# Reading a nanobody interface on a response regulator, one mutation at a time

The nanobody covered a largely hydrophobic helix face near the target's N-terminus, along with adjoining loops and the start of a later helix. The target was a two-component system response regulator from Burkholderiales, possibly a single domain of it.

Target sequence: MRILYVEDNCELREAMGMLLESDERQVTVCATAEEALQHDAREPFDLVITDVTLPGMTGTDLARCLLGKHPARWLVLCSGYQFAQEGATALGPNVRALLKPFDMDELEMLLDEVEAGLQATRLS

Starting nanobody (VHH): QLQLVESGGGLVQAGGSMRLSCAASGSIEGDIMGWHRQAPGKQRELVAAIDGERSRYDDSVKGRFTISRDNTKNTVYLQMNSLKVEDTAVYYCARYILTPPFEVYWGQGTQVTVSS

This is the structural model for those sequences.
Amino acid sequence: MRILYVEDNCELREAMGMLLESDERQVTVCATAEEALQHDAREPFDLVITDVTLPGMTGTDLARCLLGKHPARWLVLCSGYQFAQEGATALGPNVRALLKPFDMDELEMLLDEVEAGLQATRLS
Amino acid sequence: QLQLVESGGGLVQAGGSMRLSCAASGSIEGDIMGWHRQAPGKQRELVAAIDGERSRYDDSVKGRFTISRDNTKNTVYLQMNSLKVEDTAVYYCARYILTPPFEVYWGQGTQVTVSS
């Protein structure tokens, strides 16, 4: 599974990128939504995980751009404010919200859901 | 005000072993913790990170270094085996805060010197 992780704090970005990596996961990290669009344009990611609050273009603006290309794209939006899960799925069928602060178990549960969804799509 | 204090550094011969400790002034349970290092004239680099019991390593130290934690002592460890001269650096403990304002807390660092 190819994951793009978007986080503007450098050290947190590096730590999260390292922790998300596994034999089954290839993680690319970037600092801005603009960089994320460039990375995805070269080769689309299976999952994009982004903070909503970013310098410049927001994570929700990024999500709209990515969904414009691939409407069924898996996205996780990380927010420090209450963001109803229904609001996230209104953006797309495979968009999820993760309210900060979250623990790594919550994120891992979402990753399991994404992996299951990607496998179901490949078999159908 | 969480404080992090590293200890256990010093001089060691190549091929040797050393264990670093990072004592926190408060609970570290549920936190992401890590070790960074900064060699002379280089940028600080992430060496290892741990979340709960899951650990990850930079490729340069994989198989030689082990990060671990003891939540009852609020302490994170870095066991370093098969040390090489290129492992010479100041080693920093880090705590990654996932709540706003999303800060990283650093220790003061401990010097590790690997002699040939």
């Amino acid at each position: 599974m190819r994951i793009l992780y978007v986080e503007d704090n450098c050290e947190l970005r590096e730590a999260m990128g390292m922790l998300l990596e596994s034999d089954e996961r290839q993680v690319t990290v970037c600092a801005t939504a603009e960089e994320a669009l460039q990375h995805d344009a070269r080769e689309p990611f299976d999952l994009v995980i982004t903070d909503v609050t970013l310098p410049g273009m927001t994570g929700t603006d990024l999500a709209r751009c990515l969904l414009g290309k691939h409407p069924a794209r898996w996205l996780v939006l990380c927010s420090g404010y209450q963001f109803a899960q229904e609001g996230a799925t209104a953006l797309g069928p495979n968009v999820r919200a993760l309210l900060k602060p979250f623990d790594m178990d919550e994120l891992e549960m979402l990753l399991d859901e994404v992996e299951a969804g990607l496998q179901a799509t490949r078999l159908s | 005000q969480l404080q992090l204090v590293e200890s256990g550094g010093g001089l060691v011969q190549a091929g040797g072993s050393m264990r670093l400790s990072c004592a926190a002034s408060g609970s570290i349970e549920g936190d992401i913790m890590g070790w960074h290092r900064q060699a002379p004239g280089k940028q600080r680099e992430l060496v290892a990170a741990i979340d709960g019991e899951r650990s990850r390593y930079d490729d340069s130290v994989k198989g030689r270094f082990t990060i671990s934690r003891d939540n009852t002592k609020n302490t994170v460890y870095l066991q370093m085996n098969s040390l090489k001269v290129e492992d010479t650096a100041v080693y920093y403990c880090a705590r990654y805060i996932l709540t706003p304002p999303f800060e990283v807390y650093w220790g003061q660092g401990t010097q590790v010197t690997v002699s040939s």

Numbering runs sequentially along each chain and follows no antibody scheme. All structures and changes in binding here came from a computational model, not from experiments.

The target helix presented E11, L12, E14, A15, M16, M18 and L19, with the stretch from K100 to M104 alongside. Each mutant was built on and compared with the reference, meaning the best design so far, initially the starting nanobody.

## 1. R54Y

In CDR2, R54 hydrogen-bonded to the backbone of target L19 and formed a salt bridge with E108, while lying near the like-charged R25. The model rated the mutant less likely to bind. It gave no reliable pose, so the loss of charge pairing is only a possible cause.

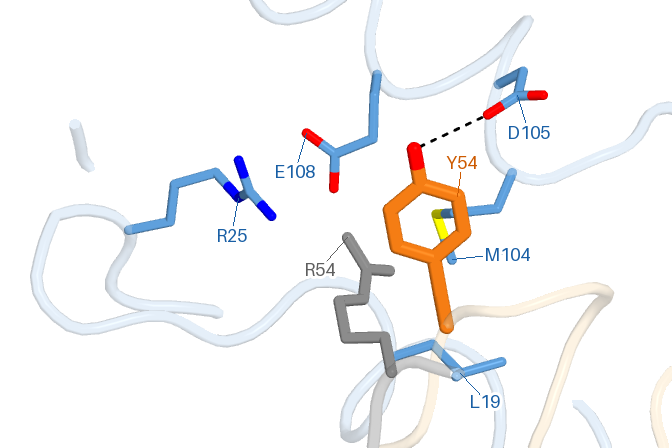
R54Y, with the old side chain gray, the new one orange, and target residues, including L19, R25 and E108, blue. Only one of the repeated predictions is pictured each time, with dashes for its possible hydrogen bonds; a bond that most other predictions lack is treated as absent in the text.

## 2. I32Y

I32 of CDR1 rested against target L19 and M104. Tyrosine lowered the predicted likelihood of binding. The nanobody could not be placed with confidence, though a bulky ring with a polar tip may have suited this greasy patch poorly.

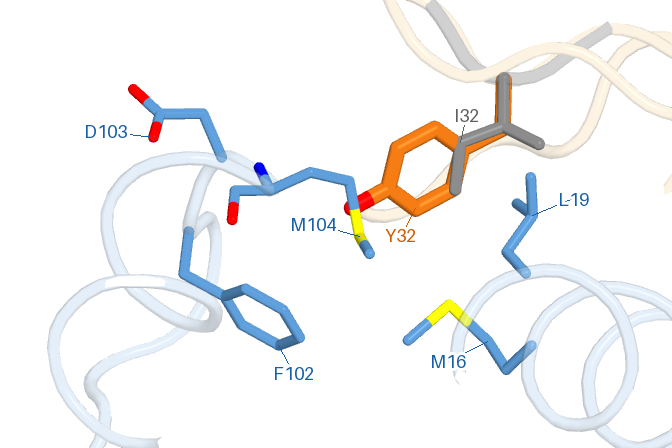
I32Y overlaid on the reference pose, near target M16, L19 and M104.

## 3. A49Q

The methyl group of CDR2's A49 touched target L19. With glutamine, binding was less likely by the model. The pose was uncertain, leaving an amide on a nonpolar surface as a tentative explanation.

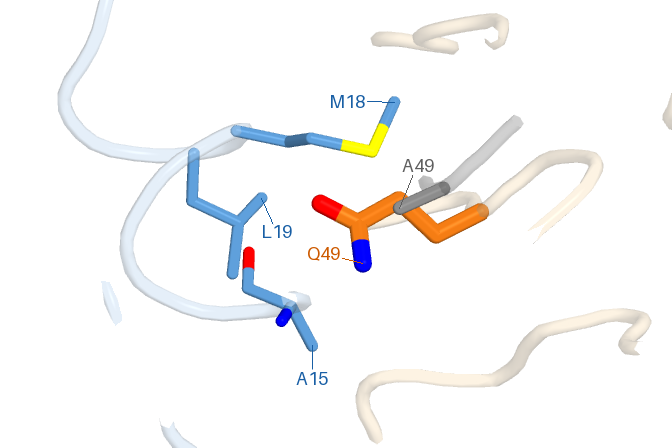
A49Q beside target A15, M18 and L19.

## 4. D51F

D51 in CDR2 held a negative charge against target L19 and M104. This mutant was far more likely to bind, by the model, and became the reference.

F51 kept both contacts and also reached target M16, F102 and D103. Binder R54 gained packing against L19 and M104, and binder L98 against P101, although I32 lost touch with M104. Burying a carboxylate costs it favorable interactions with water. The phenyl ring probably removed that penalty while bridging the target's helix and the neighboring loop.

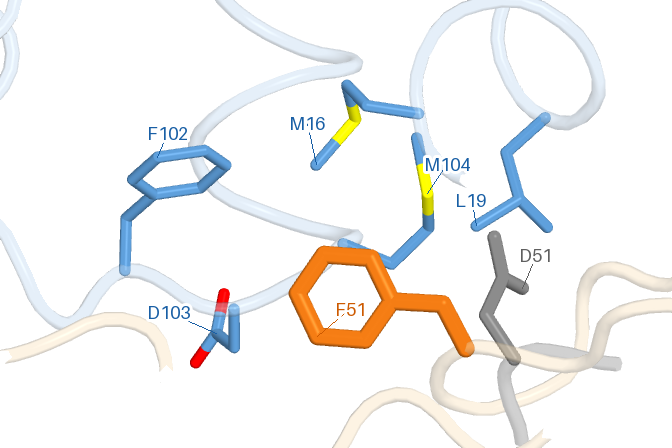
D51F among target M16, L19, F102, D103 and M104.

## 5. F51V

Valine replaced the ring that spanned target M16, L19, F102, D103 and M104. The computed likelihood of binding fell sharply. V51 reached only L19 and M104, which suggests that hydrophobicity without reach was insufficient.

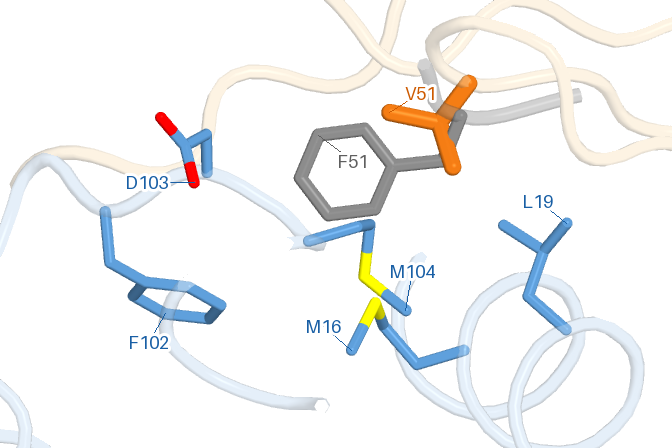
F51V facing target M16, L19, F102 and M104.

## 6. F51N

The same ring, lying between the target's helix and loop, was changed to asparagine. The model judged binding far less likely. N51 touched only target M104, and being short and polar, it presumably left the hydrophobic patch poorly covered.

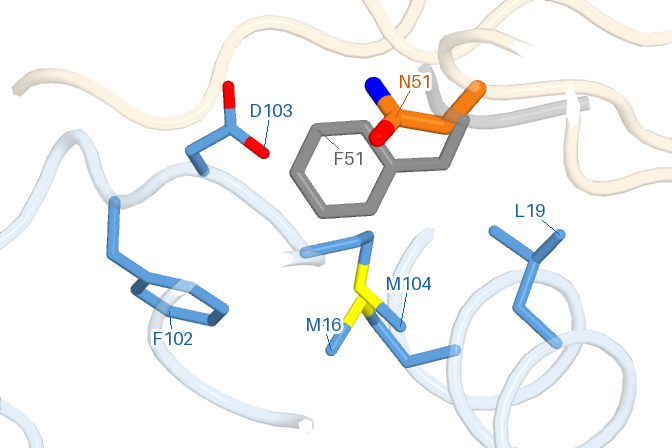
F51N with target M16, L19, F102 and M104.

## 7. A49Y

Tyrosine took the place of the small alanine next to target L19. Binding became much less likely in the prediction. Y49 touched target A15, M18 and L19, but binder L46 lost E14 and A15, and binder Y96 lost L12. The ring may have propped its neighbors off the helix, gaining local contact at their expense.

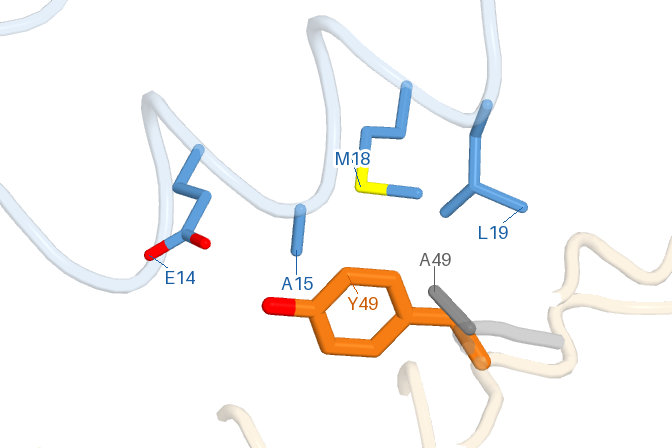
A49Y against target E14, A15, M18 and L19.

## 8. R56P

R56 in CDR2 lay across target M18 and L19 and hydrogen-bonded to the E21 backbone. By the model, the mutant was about as likely to bind, so the reference stayed.

Proline kept the packing but could not donate that bond. New hydrogen bonds from binder R54 to target E21 and from the binder's L46 backbone to target E14 may have compensated.

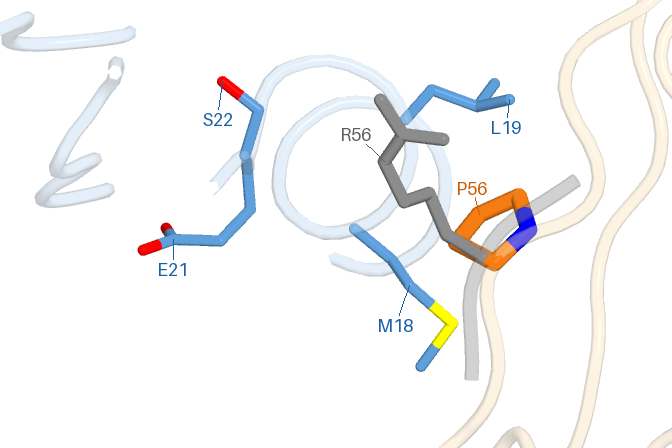
R56P near target M18, L19, E21 and S22.

## 9. R56I

That arginine, with its contacts to target M18, L19 and E21, was next exchanged for isoleucine. This made binding far less likely, according to the model. I56 kept the packing and lost the hydrogen bond, just as proline had, so those contacts do not explain the difference. Binder L46 also lost target M18, perhaps because the branched side chain disturbed the local fit.

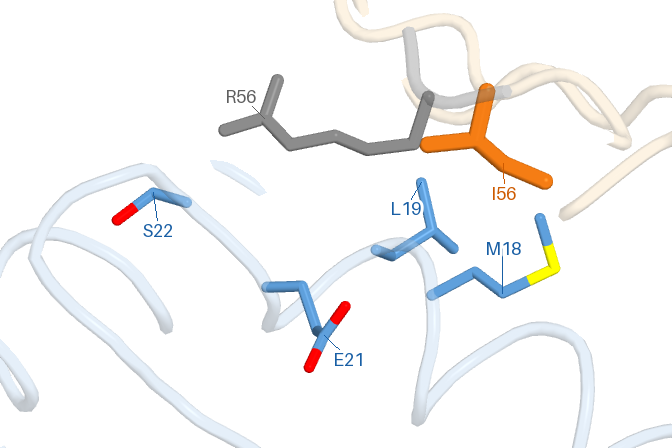
R56I beside target M18, L19, E21 and S22.

## 10. A49I

A49, in contact with target L19, became isoleucine. The predicted chance of binding was essentially unchanged, and alanine was kept. I49 met target A15 and M18 instead, while binder I32 lost L19 and F51 lost M16. Gains and losses plausibly cancelled.

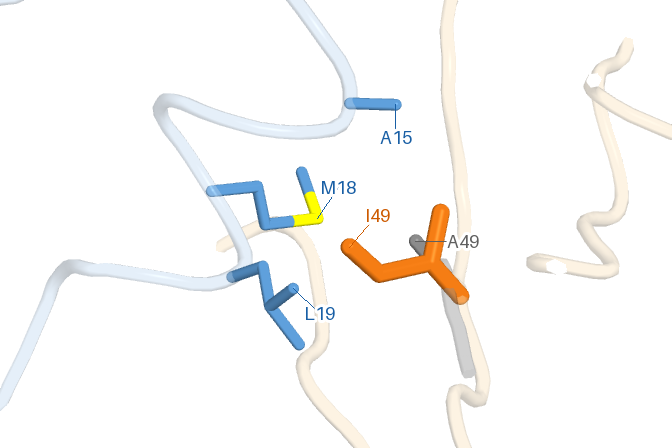
A49I alongside target A15, M18 and L19.

## 11. F102P

The nanobody's own F102, in CDR3, leaned on target K100 and made a backbone hydrogen bond to N9. The model found this mutant more likely to bind, and F102P joined D51F in the reference.

P102 gave up both interactions and nestled against target N9 and L12. Binder L98 gained target F102, while binder T99 lost P101. Proline restricts the backbone, so it may have held CDR3 in a shape that suited this surface.

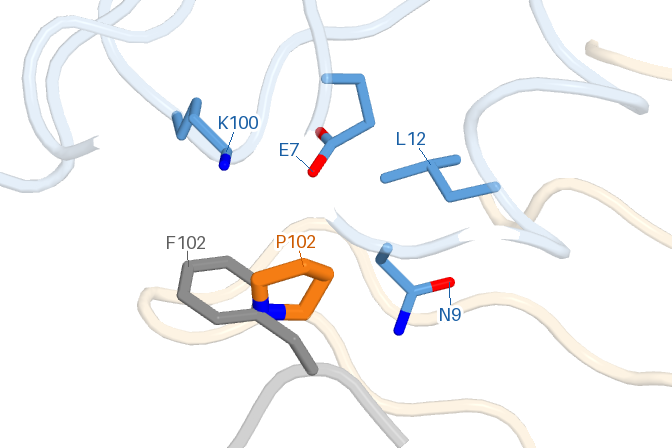
Binder F102P with target E7, N9, L12 and K100.

## 12. F51L

Leucine was substituted for the ring touching target M16, L19, F102, D103 and M104. The mutant was computed to be less likely to bind. Like valine, L51 held only L19 and M104, and binder P102 lost target L12. Even a sizeable aliphatic side chain apparently could not match the ring's span.

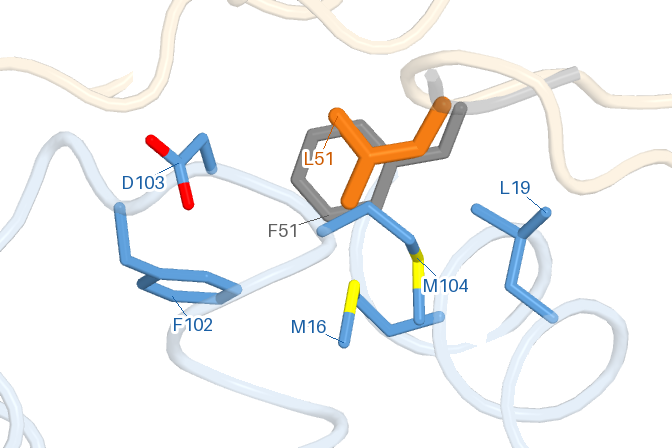
F51L among target M16, L19, F102 and M104.

## 13. R56N

R56 still covered target M18 and L19 and bonded to the E21 backbone. Asparagine raised the modelled likelihood of binding and was carried forward with D51F/F102P.

N56 hydrogen-bonded to the backbones of both M18 and E21 and still packed against M18. Binder R54 gained a bond to the E21 backbone but lost its salt bridge with target E108, so that pairing seemed dispensable here. A short amide probably matched the exposed backbone at the helix's end better than a long, flexible arginine.

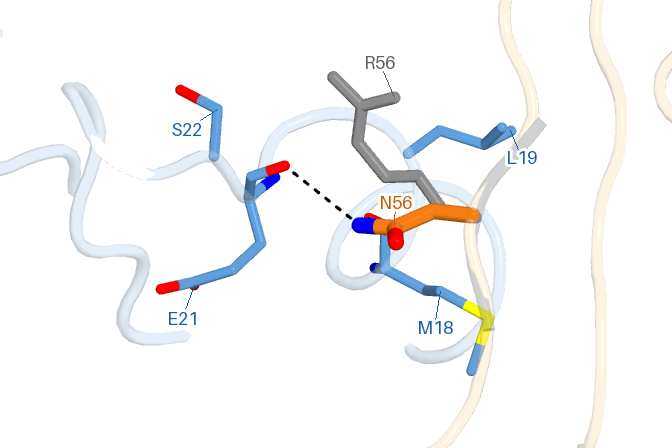
R56N next to target M18, L19, E21 and S22.

## 14. A49L

Leucine replaced the alanine facing target L19. The model put binding as less likely. L49 contacted target A15, M18 and L19, but binder L46, F51 and W106 lost A15, M16 and E11, respectively. As with tyrosine and isoleucine, added bulk seemed to displace neighbors, with a net cost that depended on shape.

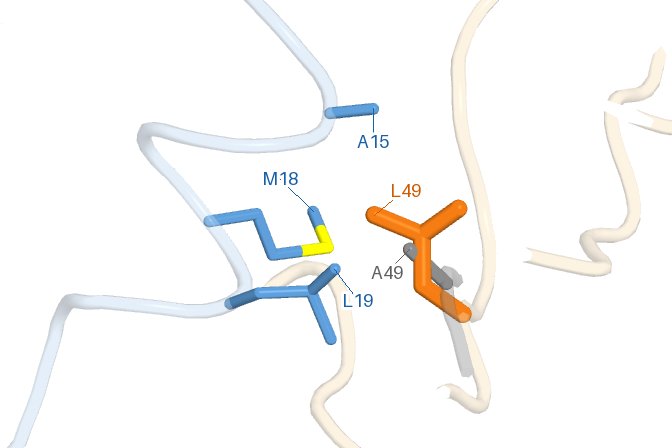
A49L against target A15, M18 and L19.

## 15. Y57F

Y57 of CDR2 only grazed target M18. Removing its hydroxyl left binding about equally likely in the model, and the reference stood. F57 was just as peripheral, suggesting the hydroxyl contributed little.

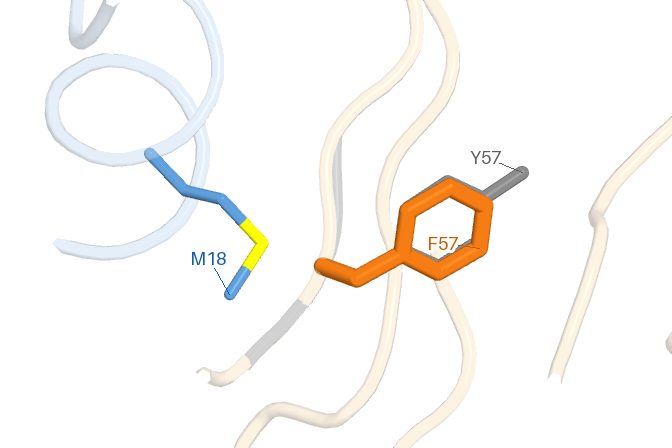
Y57F near target M18.

## 16. I50V

I50, also in CDR2, made only glancing contact with target L19. Valine was predicted to be about as likely to bind and was not adopted. Its contact remained marginal, so the missing methyl group probably mattered little to the interface.

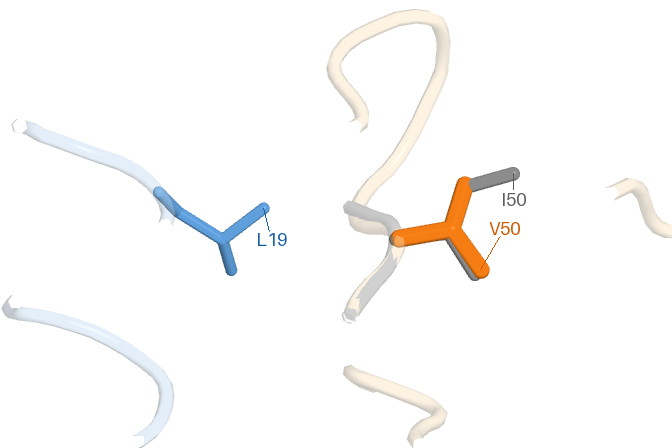
I50V near target L19.

## 17. I32F

In this reference, binder I32 packed only against target L19. The model saw no real change in the likelihood of binding, and isoleucine stayed.

F32 reached target L12, A15, M16 and L19, a gain perhaps offset by binder A49 losing L19 and V104 losing E11. Tyrosine had been tried on a different reference, so its poorer result cannot be assigned to the hydroxyl alone.

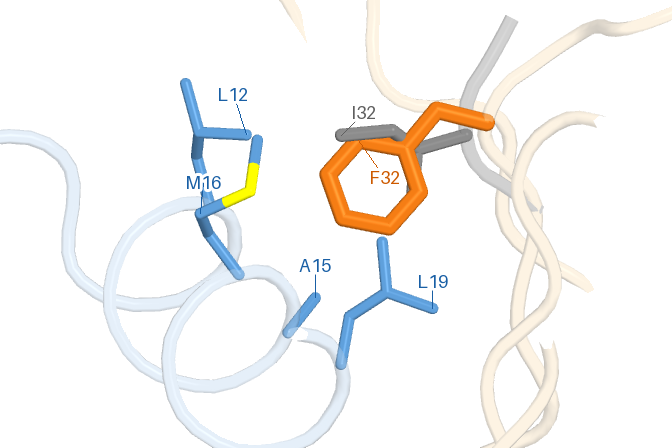
I32F with target L12, A15, M16 and L19.

## 18. I50W

I50, at the fringe of target L19, was enlarged to tryptophan. Predicted binding became less likely. W50 still hardly reached the target, and binder I32 lost its contact with L19. The large ring may have acted indirectly by disturbing the nanobody's own packing.

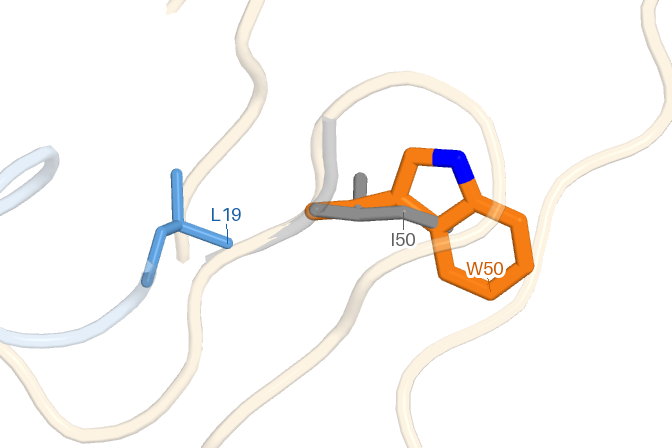
I50W beside target L19.

## 19. Y57R

Arginine replaced the tyrosine that brushed target M18. By the model, the chance of binding held about level, and the reference was retained. R57 likewise made little contact, consistent with an edge position that could accept a charge.

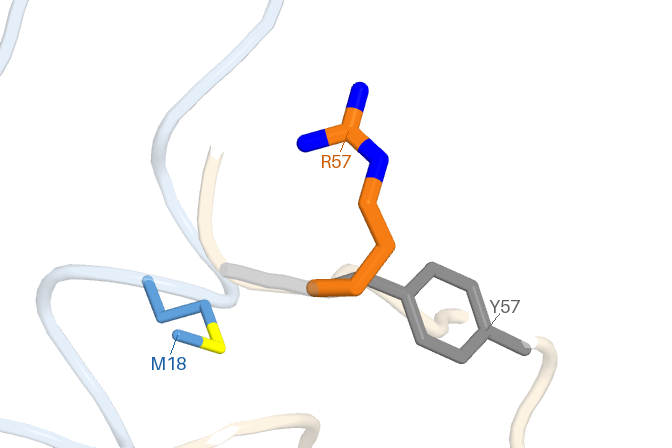
Y57R beside target M18.

## What the predictions favored on this target

The best design was D51F/R56N/F102P, which the model rated far more likely to bind than the start, with a confidently predicted interface.

Final sequence: QLQLVESGGGLVQAGGSMRLSCAASGSIEGDIMGWHRQAPGKQRELVAAIFGERSNYDDSVKGRFTISRDNTKNTVYLQMNSLKVEDTAVYYCARYILTPPPEVYWGQGTQVTVSS

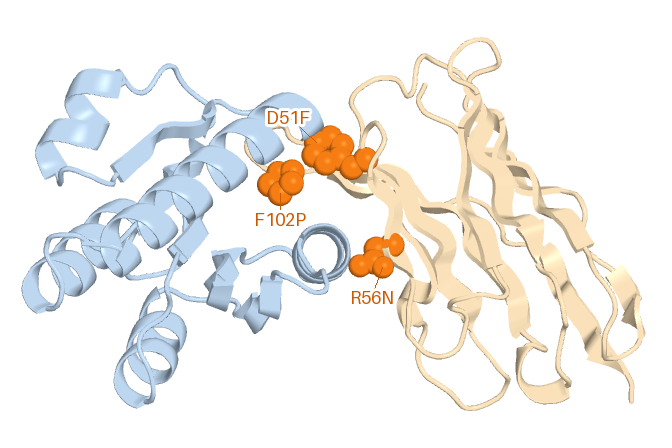
The whole final complex, with the target pale blue, the nanobody pale orange and the side chains of D51F/R56N/F102P as orange spheres.

Above all, the predictions favored phenylalanine at binder position 51, bridging target M16 and L19 to F102, D103 and M104. Aspartate, asparagine, valine and leucine all fared worse there.

Where the target helix ended, they favored hydrogen-bond donors facing its backbone: N56 to M18 and E21, and R54 to L19 and E21. In CDR3, proline was preferred to phenylalanine at position 102, against target N9 and L12. Binder L46, Y96, L98, V104 and W106 supplied much of the remaining packing but were never varied.

Binder position 57 tolerated both replacements tried, and I32F, A49I, I50V and R56P were roughly neutral on their references. The model disfavored glutamine, leucine or tyrosine at 49, tryptophan at 50, isoleucine at 56, and tyrosine at 32 or 54. Keeping position 49 small was the safer choice, since the extra contacts made by larger side chains came with losses elsewhere along the helix.